The target is a virion structural protein.

Target sequence: MAAPNLKNPTTITGITTVVNLSTTGITGILTNSSASGKVLKINTILAANVDGTSAADVSVSVLRGGVDYYLAKTVSVPADATQILCSKDIYFYLEETVGIRAQASAADDIHITIGYEEIS

Starting minibinder sequence: SFRALVENTRNTMKNYMHIRELRPAIKKAISSLKGAKSPKEAIQILQKIITAAAKEAKKGSRDAANLADNMYMYRDMFIELLNQ

Here is the predicted structure of the unmutated complex.
Amino acid sequence: MAAPNLKNPTTITGITTVVNLSTTGITGILTNSSASGKVLKINTILAANVDGTSAADVSVSVLRGGVDYYLAKTVSVPADATQILCSKDIYFYLEETVGIRAQASAADDIHITIGYEEIS
Amino acid sequence: SFRALVENTRNTMKNYMHIRELRPAIKKAISSLKGAKSPKEAIQILQKIITAAAKEAKKGSRDAANLADNMYMYRDMFIELLNQ
Repeated sequence: MAAPNLKNPTTITGITTVVNLSTTGITGILTNSSASGKVLKINTILAANVDGTSAADVSVSVLRGGVDYYLAKTVSVPADATQILCSKDIYFYLEETVGIRAQASAADDIHITIGYEEIS
Repeated sequence: SFRALVENTRNTMKNYMHIRELRPAIKKAISSLKGAKSPKEAIQILQKIITAAAKEAKKGSRDAANLADNMYMYRDMFIELLNQ
């Protein structure tokens, strides 16, 4: 399935995906699967530390060709604070076969929010 | 490595335990992956959870669609290991 022509898409759907990082291992958050016929325009990535007492580190990567390329690596998020890891002014695309992965230093401390457009 | 990829896949699955309709299939996949001895076995396990998640996604579950897409990516990574 070919990726859409961004000047003439058939459908644009605004989506927010949210995940609690429930382990300390790197995990898949959002993936544009092969042959989807879509491109994802990633407008925002937020990492919120919901632990009221301790900072936690967060890492976010783009997984391409089996390799993690980090947008943020071991970035400290203070207790009850939020880090902005991607904003609309610096948006990027997630092509077919590419994903976003995230990892936290402490389980259940970090909530990831991704605001994006699914374009087909 | 194979064991690291298994653990990454299992950890990703754990983020979707809130999907009530898929919880038994997710638990089974997590357990089966722990015992998987080859990329071929892992691929077979992932095919089953992908099928279940895609079915729930057709009913409108966005979380099930995300699970399916993440599992497709890990399946492709296991296929890469098999071809090495």

Every structure and every effect on binding described here comes from computation, and none from experiment.

The binder mutant N66G is predicted to underperform the starting design, which serves as the reference. N66, in helix 4, hydrogen bonds to T17 on a target strand, whereas the mutant cannot be placed reliably on the target. Glycine removes the bonding side chain and may also loosen the helix.

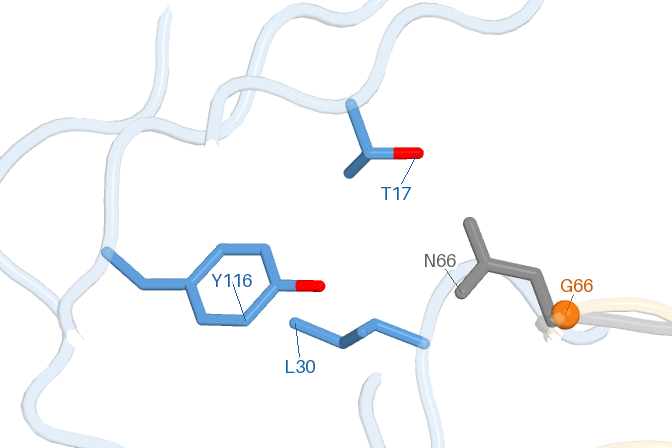
N66G beside target T17, L30 and Y116, with the old side chain in gray, the new residue in orange and target residues in blue. Dashes in these pictures mark polar contacts in a single prediction; the description keeps to bonds found in a majority of the models.

Following R62Q, the modelled complex shows impaired binding. Binder R62, also in helix 4, rests against target I15, and with glutamine no dependable binding mode emerges. Arginine's reach or its positive charge may matter here, since glutamine is both shorter and neutral.

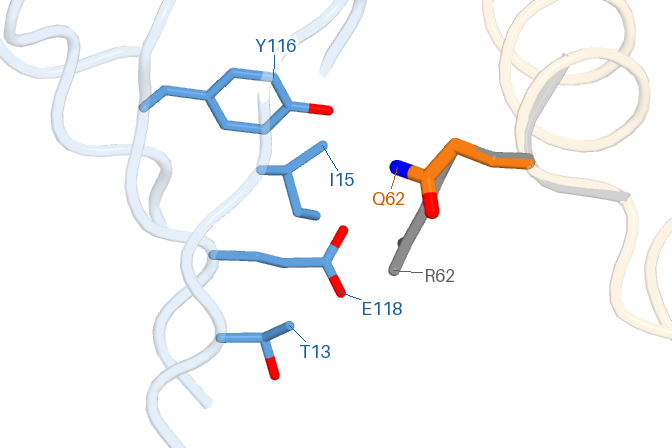
R62Q laid onto the reference pose, with target T13, I15, Y116 and E118.

The amide substitution R62N weakens predicted binding. The binder's position on the target becomes uncertain. Asparagine has little of the hydrocarbon stem that arginine can lay against target I15, which may account for the loss.

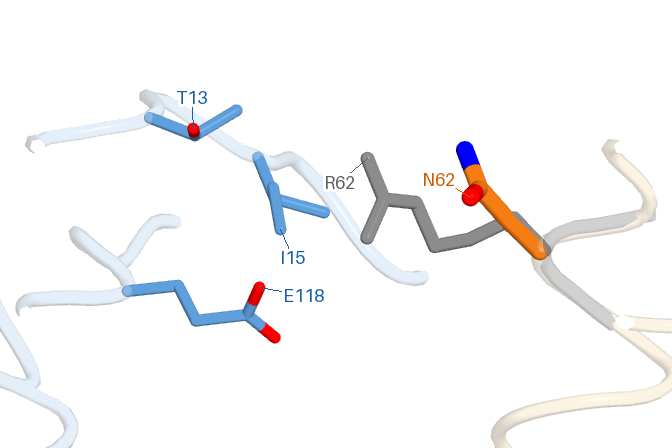
R62N superimposed on the reference pose, with target T13, I15 and E118.

With R62E in place, the binder is expected to hold the target more loosely. The model yields no convincing complex. Glutamate shortens the side chain that meets target I15 and reverses its charge, plausibly causing repulsion from nearby target E118.

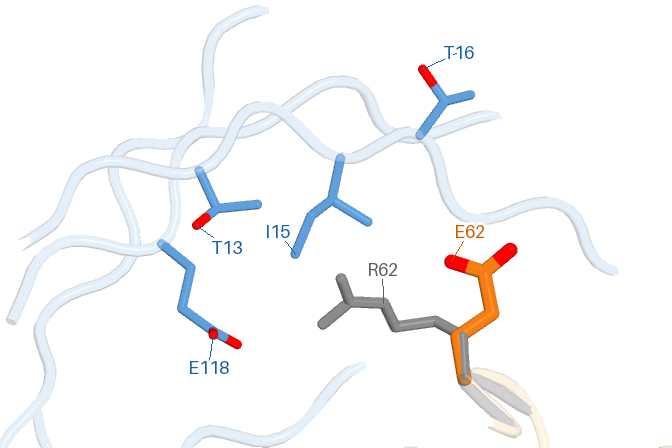
R62E laid onto the reference pose, with target T13, I15, T16 and E118.

The N70S mutant falls short of the reference in computed binding. N70, in binder helix 4, lies against target G28 and hydrogen bonds to its backbone and to target T31. The mutant has no well-defined docking position. Serine can also form hydrogen bonds, but is probably too small to cover this patch.

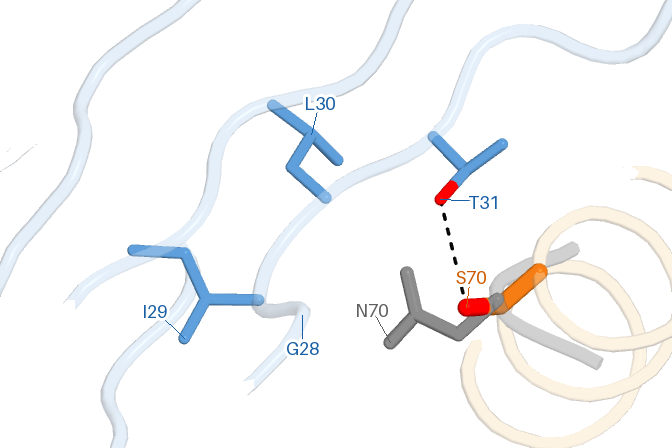
N70S with target G28, I29, L30 and T31.

After M77R, predicted binding declines. M77, further along binder helix 4, only grazes target L63, yet its replacement leaves the complex unresolved. A charged group may be poorly tolerated beside that nonpolar leucine, although so light a contact offers limited explanation.

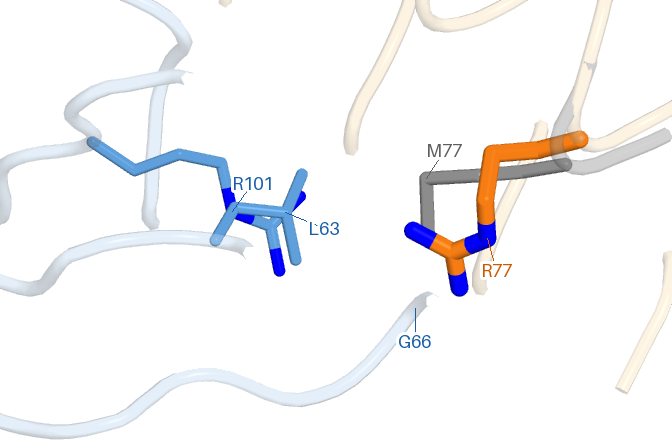
M77R with target L63, G66 and R101.

The hydrophobic substitution R62I weakens modelled binding. Isoleucine might seem a natural partner for target I15, but no trustworthy arrangement replaces the one seen with arginine. Nonpolar character alone appears insufficient at binder position 62, again pointing to length or charge.

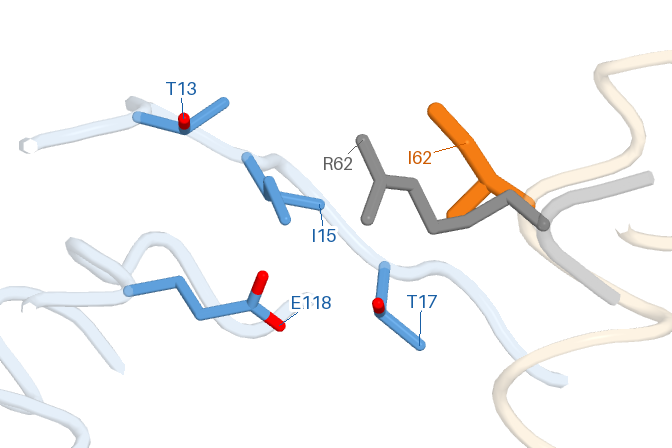
R62I with target T13, I15, T17 and E118.

Once it carries N15Y, the binder is predicted to bind less tightly. N15, in helix 1, sits against target V19 and hydrogen bonds to target T27 and to both the backbone and side chain of target S22. The mutant cannot be docked with confidence, suggesting that an aromatic ring is too bulky for this compact polar network.

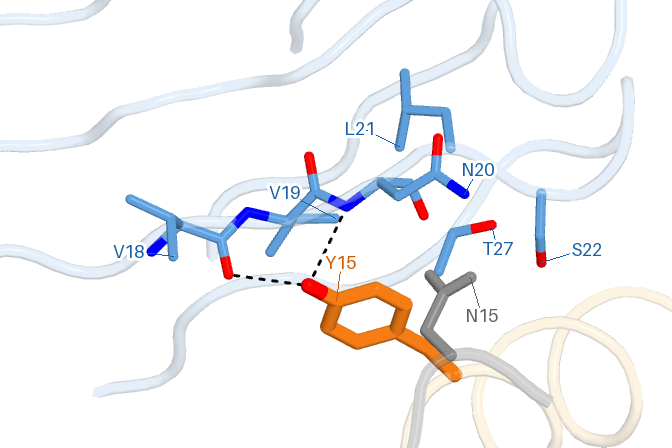
N15Y with target V19, N20, L21, S22 and T27.

The D69H mutant trails the reference in predicted binding. D69, in binder helix 4, contacts target T31 and hydrogen bonds to S33 in a target loop. With histidine the binding geometry is undetermined. The larger ring may be unable to meet the serine hydroxyl as the small carboxylate does.

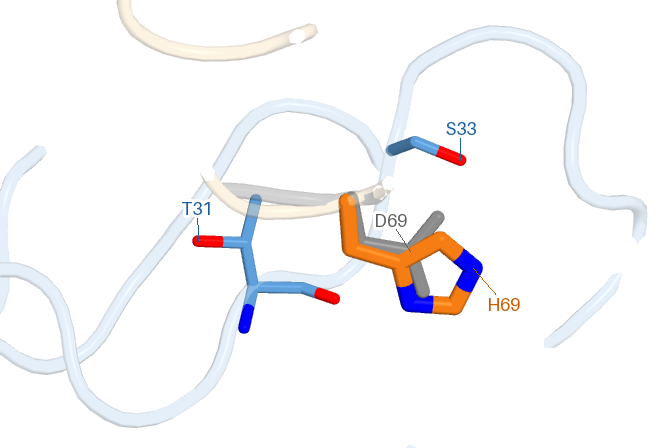
D69H superimposed on the reference pose, with target T31 and S33.

Following N70L, the complex shows greatly improved predicted binding. Binder position 70 gives up its hydrogen bonds to target G28 and T31, and leucine instead packs along the whole strand segment of G28, I29, L30 and T31. Leucine is close to asparagine in shape but nonpolar, so burying this largely hydrophobic patch is probably worth more than the polar bonds it replaces. The N70L mutant becomes the reference.

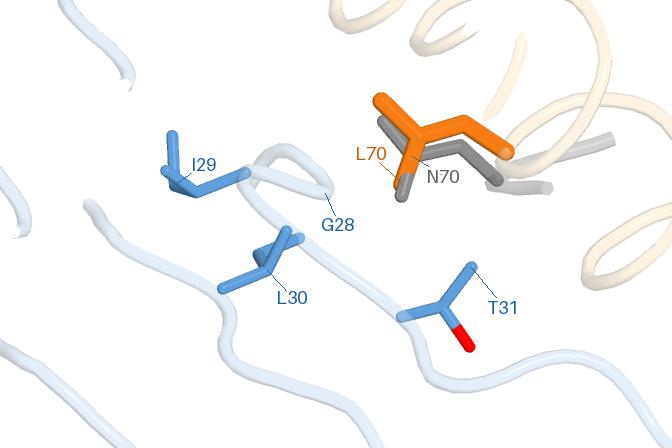
N70L with target G28, I29, L30 and T31.

Adding M73V, a change to a shorter, branched side chain, greatly weakens computed binding. M73, in binder helix 4, spans target T31 and L63, while valine reaches only T31. In helix 1, binder N15 also loses its hydrogen bonds to target S22 and T27. Binder N11 gains a hydrogen bond to target T23 and contact with target G25, and binder R62 forms a salt bridge with target E118, but these do not compensate. Methionine's reach may help seat both helices.

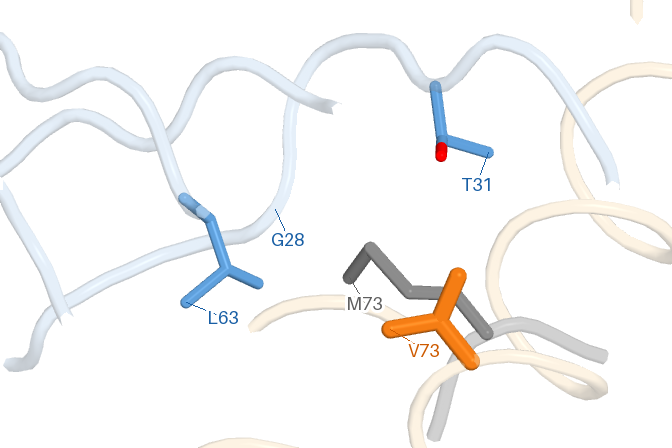
M73V with target G28, T31 and L63.

With D69Y, the binder is expected to bind far more loosely than the reference. Binder D69 still hydrogen bonds to target S33 in the reference, whereas the tyrosine mutant finds no credible placement. As with histidine, a ring seems a poor substitute for a short acidic side chain.

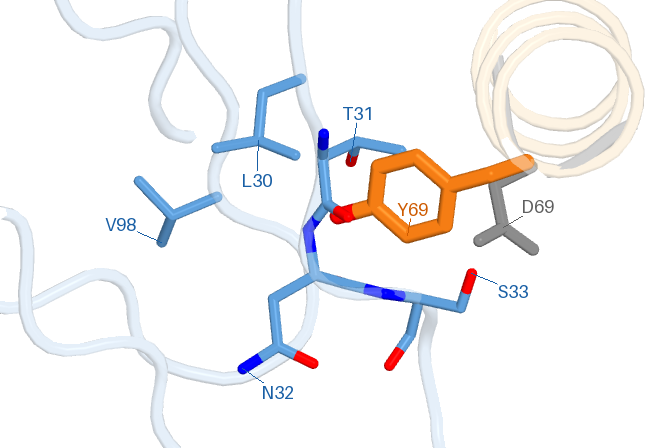
D69Y laid onto the reference pose, with target L30, T31, N32, S33 and V98.

The L70A mutant underperforms the reference by a wide margin in predicted binding. Binder L70 covers target G28 through T31, and trimming it to alanine leaves the binder's orientation in doubt. A methyl group is nonpolar but presumably buries too little of the strand.

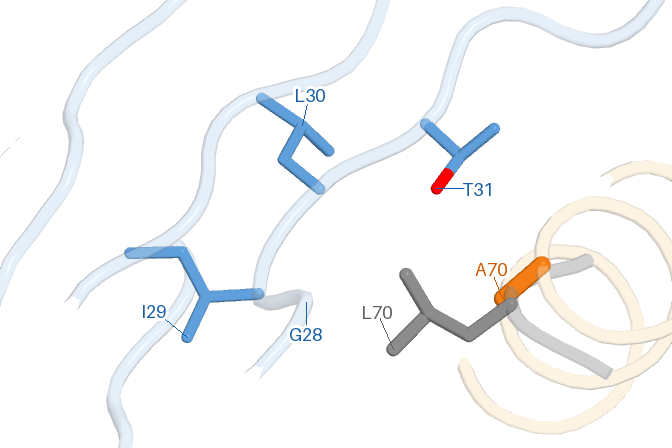
L70A with target G28, I29, L30 and T31.

After R62H, modelled binding is severely impaired. Histidine keeps the contact that binder R62 makes with target I15. Elsewhere, binder N15 loses its hydrogen bond to target T27, while binder N11 gains one to target T23 and touches target G25. These modest shifts do not readily explain so large a drop, though the loss of arginine's length and stable positive charge may contribute.

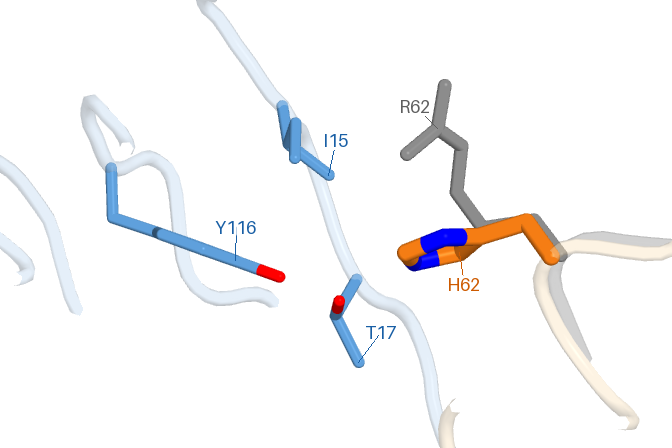
R62H with target I15, T17 and Y116.

The aromatic substitution L70F sharply weakens predicted binding. Phenylalanine retains leucine's contacts with target G28 through T31 and also reaches target R101. However, binder K14 loses contact with target T23, and binder N15 exchanges its hydrogen bonds with target S22 for one to the backbone of target G28. A new hydrogen bond from binder N11 to target T23 and a salt bridge from binder R62 to target E118 do not offset this. The ring may overfill the site and disturb the seating of helix 1.

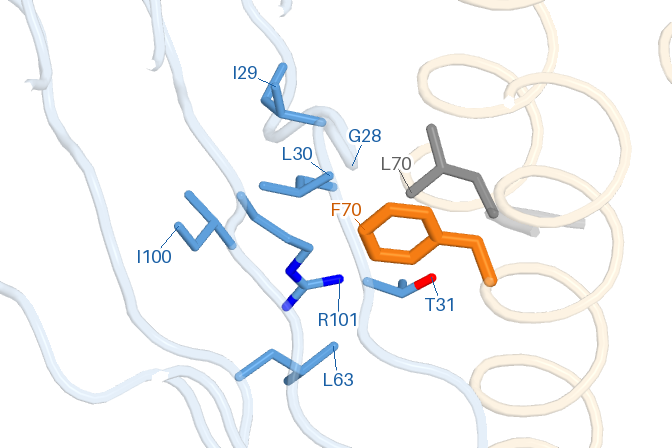
L70F with target G28 through T31, L63, I100 and R101.

Once D69S is introduced, the binder is predicted to grip the target less firmly. Serine preserves aspartate's hydrogen bond to target S33, and binder N11 gains one to target T23, so the contacts do not explain the decline. Aspartate's charge may contribute something that a neutral hydroxyl cannot.

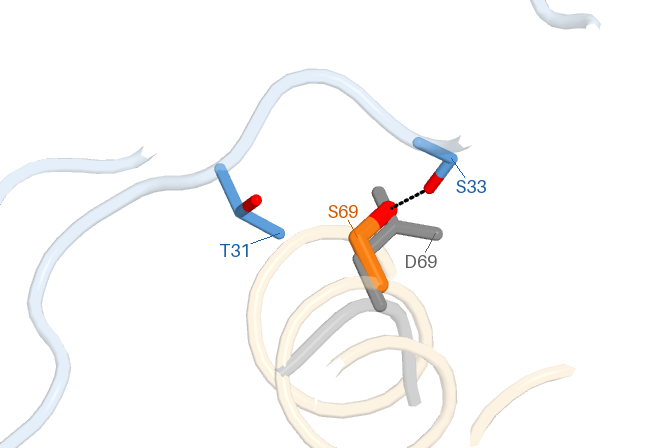
D69S with target T31 and S33.

The N15Q mutant is computed to bind less well than the reference. Glutamine keeps the contact with target V19 and the hydrogen bond to the target S22 side chain, but loses the bond to the S22 backbone and merely leans on target T27. Binder K14 also parts from target T23, while binder N11 gains a hydrogen bond to it. The extra methylene probably moves the amide out of register with its partners.

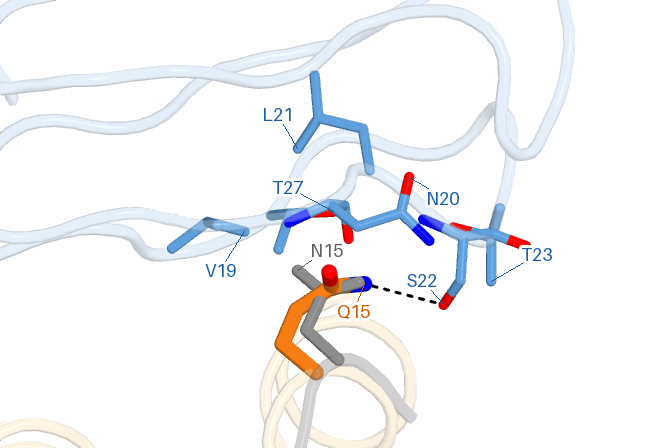
N15Q with target V19 through T23 and T27.

Following N8D, the complex shows improved predicted binding. N8, in binder helix 1, only brushes target I26 and R101, whereas aspartate forms a salt bridge with R101. The backbone of binder N15 also gains a hydrogen bond to target S22. Because aspartate nearly matches asparagine in size, the gain probably comes from pairing charges without crowding the interface. The mutation is kept alongside N70L.

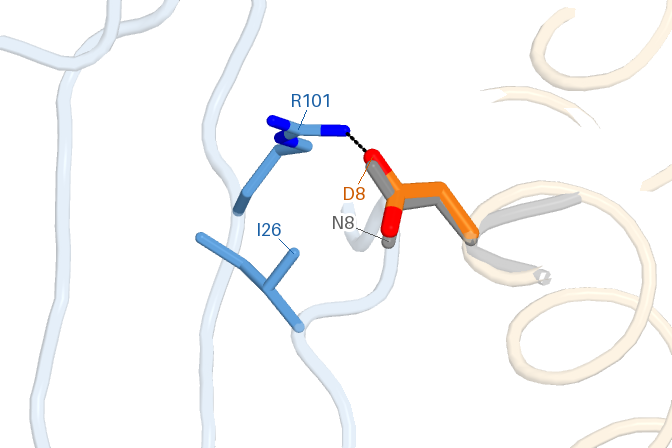
N8D with target I26 and R101.

The best design overall carries N8D and N70L. Its interface is modelled with confidence, and its predicted binding is far better than that of the starting design.

Final binder sequence: SFRALVEDTRNTMKNYMHIRELRPAIKKAISSLKGAKSPKEAIQILQKIITAAAKEAKKGSRDAANLADLMYMYRDMFIELLNQ

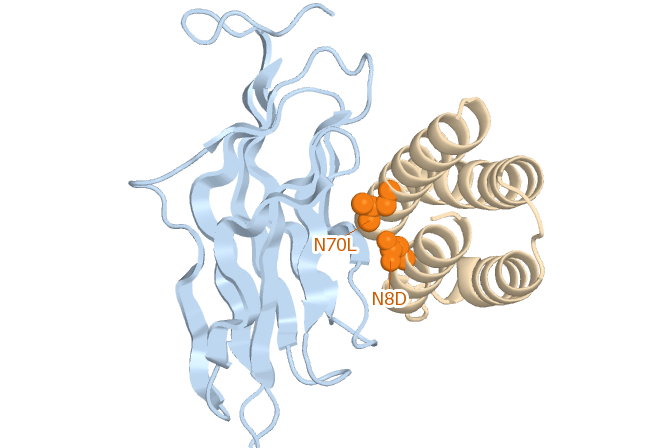
The whole final complex, with the target in pale blue, the binder in pale orange and the side chains introduced by N8D and N70L as orange spheres.

For this target, the predictions favor a nonpolar center on binder helix 4, bordered by closely fitted polar contacts. Position 70 does best with a medium-sized aliphatic side chain, leucine, lying along target G28 through T31. Beside it, the long, flexible M73 reaches target T31 and L63, and M77 adds packing against L63. The same helix favors arginine at position 62, against target I15, and aspartate at position 69, bonded to target S33.

On binder helix 1, the predictions favor an acidic residue at position 8 to pair with target R101, and the short amide of N15 to bond with target S22 and T27. Binder N11, T12 and K14 add contacts with target S22, T23, T27 and G28, and Y74 on helix 4 hydrogen bonds to target G28 and R101, although no mutant tests these positions.

The predictions disfavor small or aromatic side chains at binder position 70, larger ones at 15, a shorter one at 73, a positive charge at 77, glycine at 66, and every tested replacement of R62 or D69. Additional contacts alone are a poor guide, since each mutant that gains them while losing part of the N15 hydrogen bond network is predicted to bind more weakly.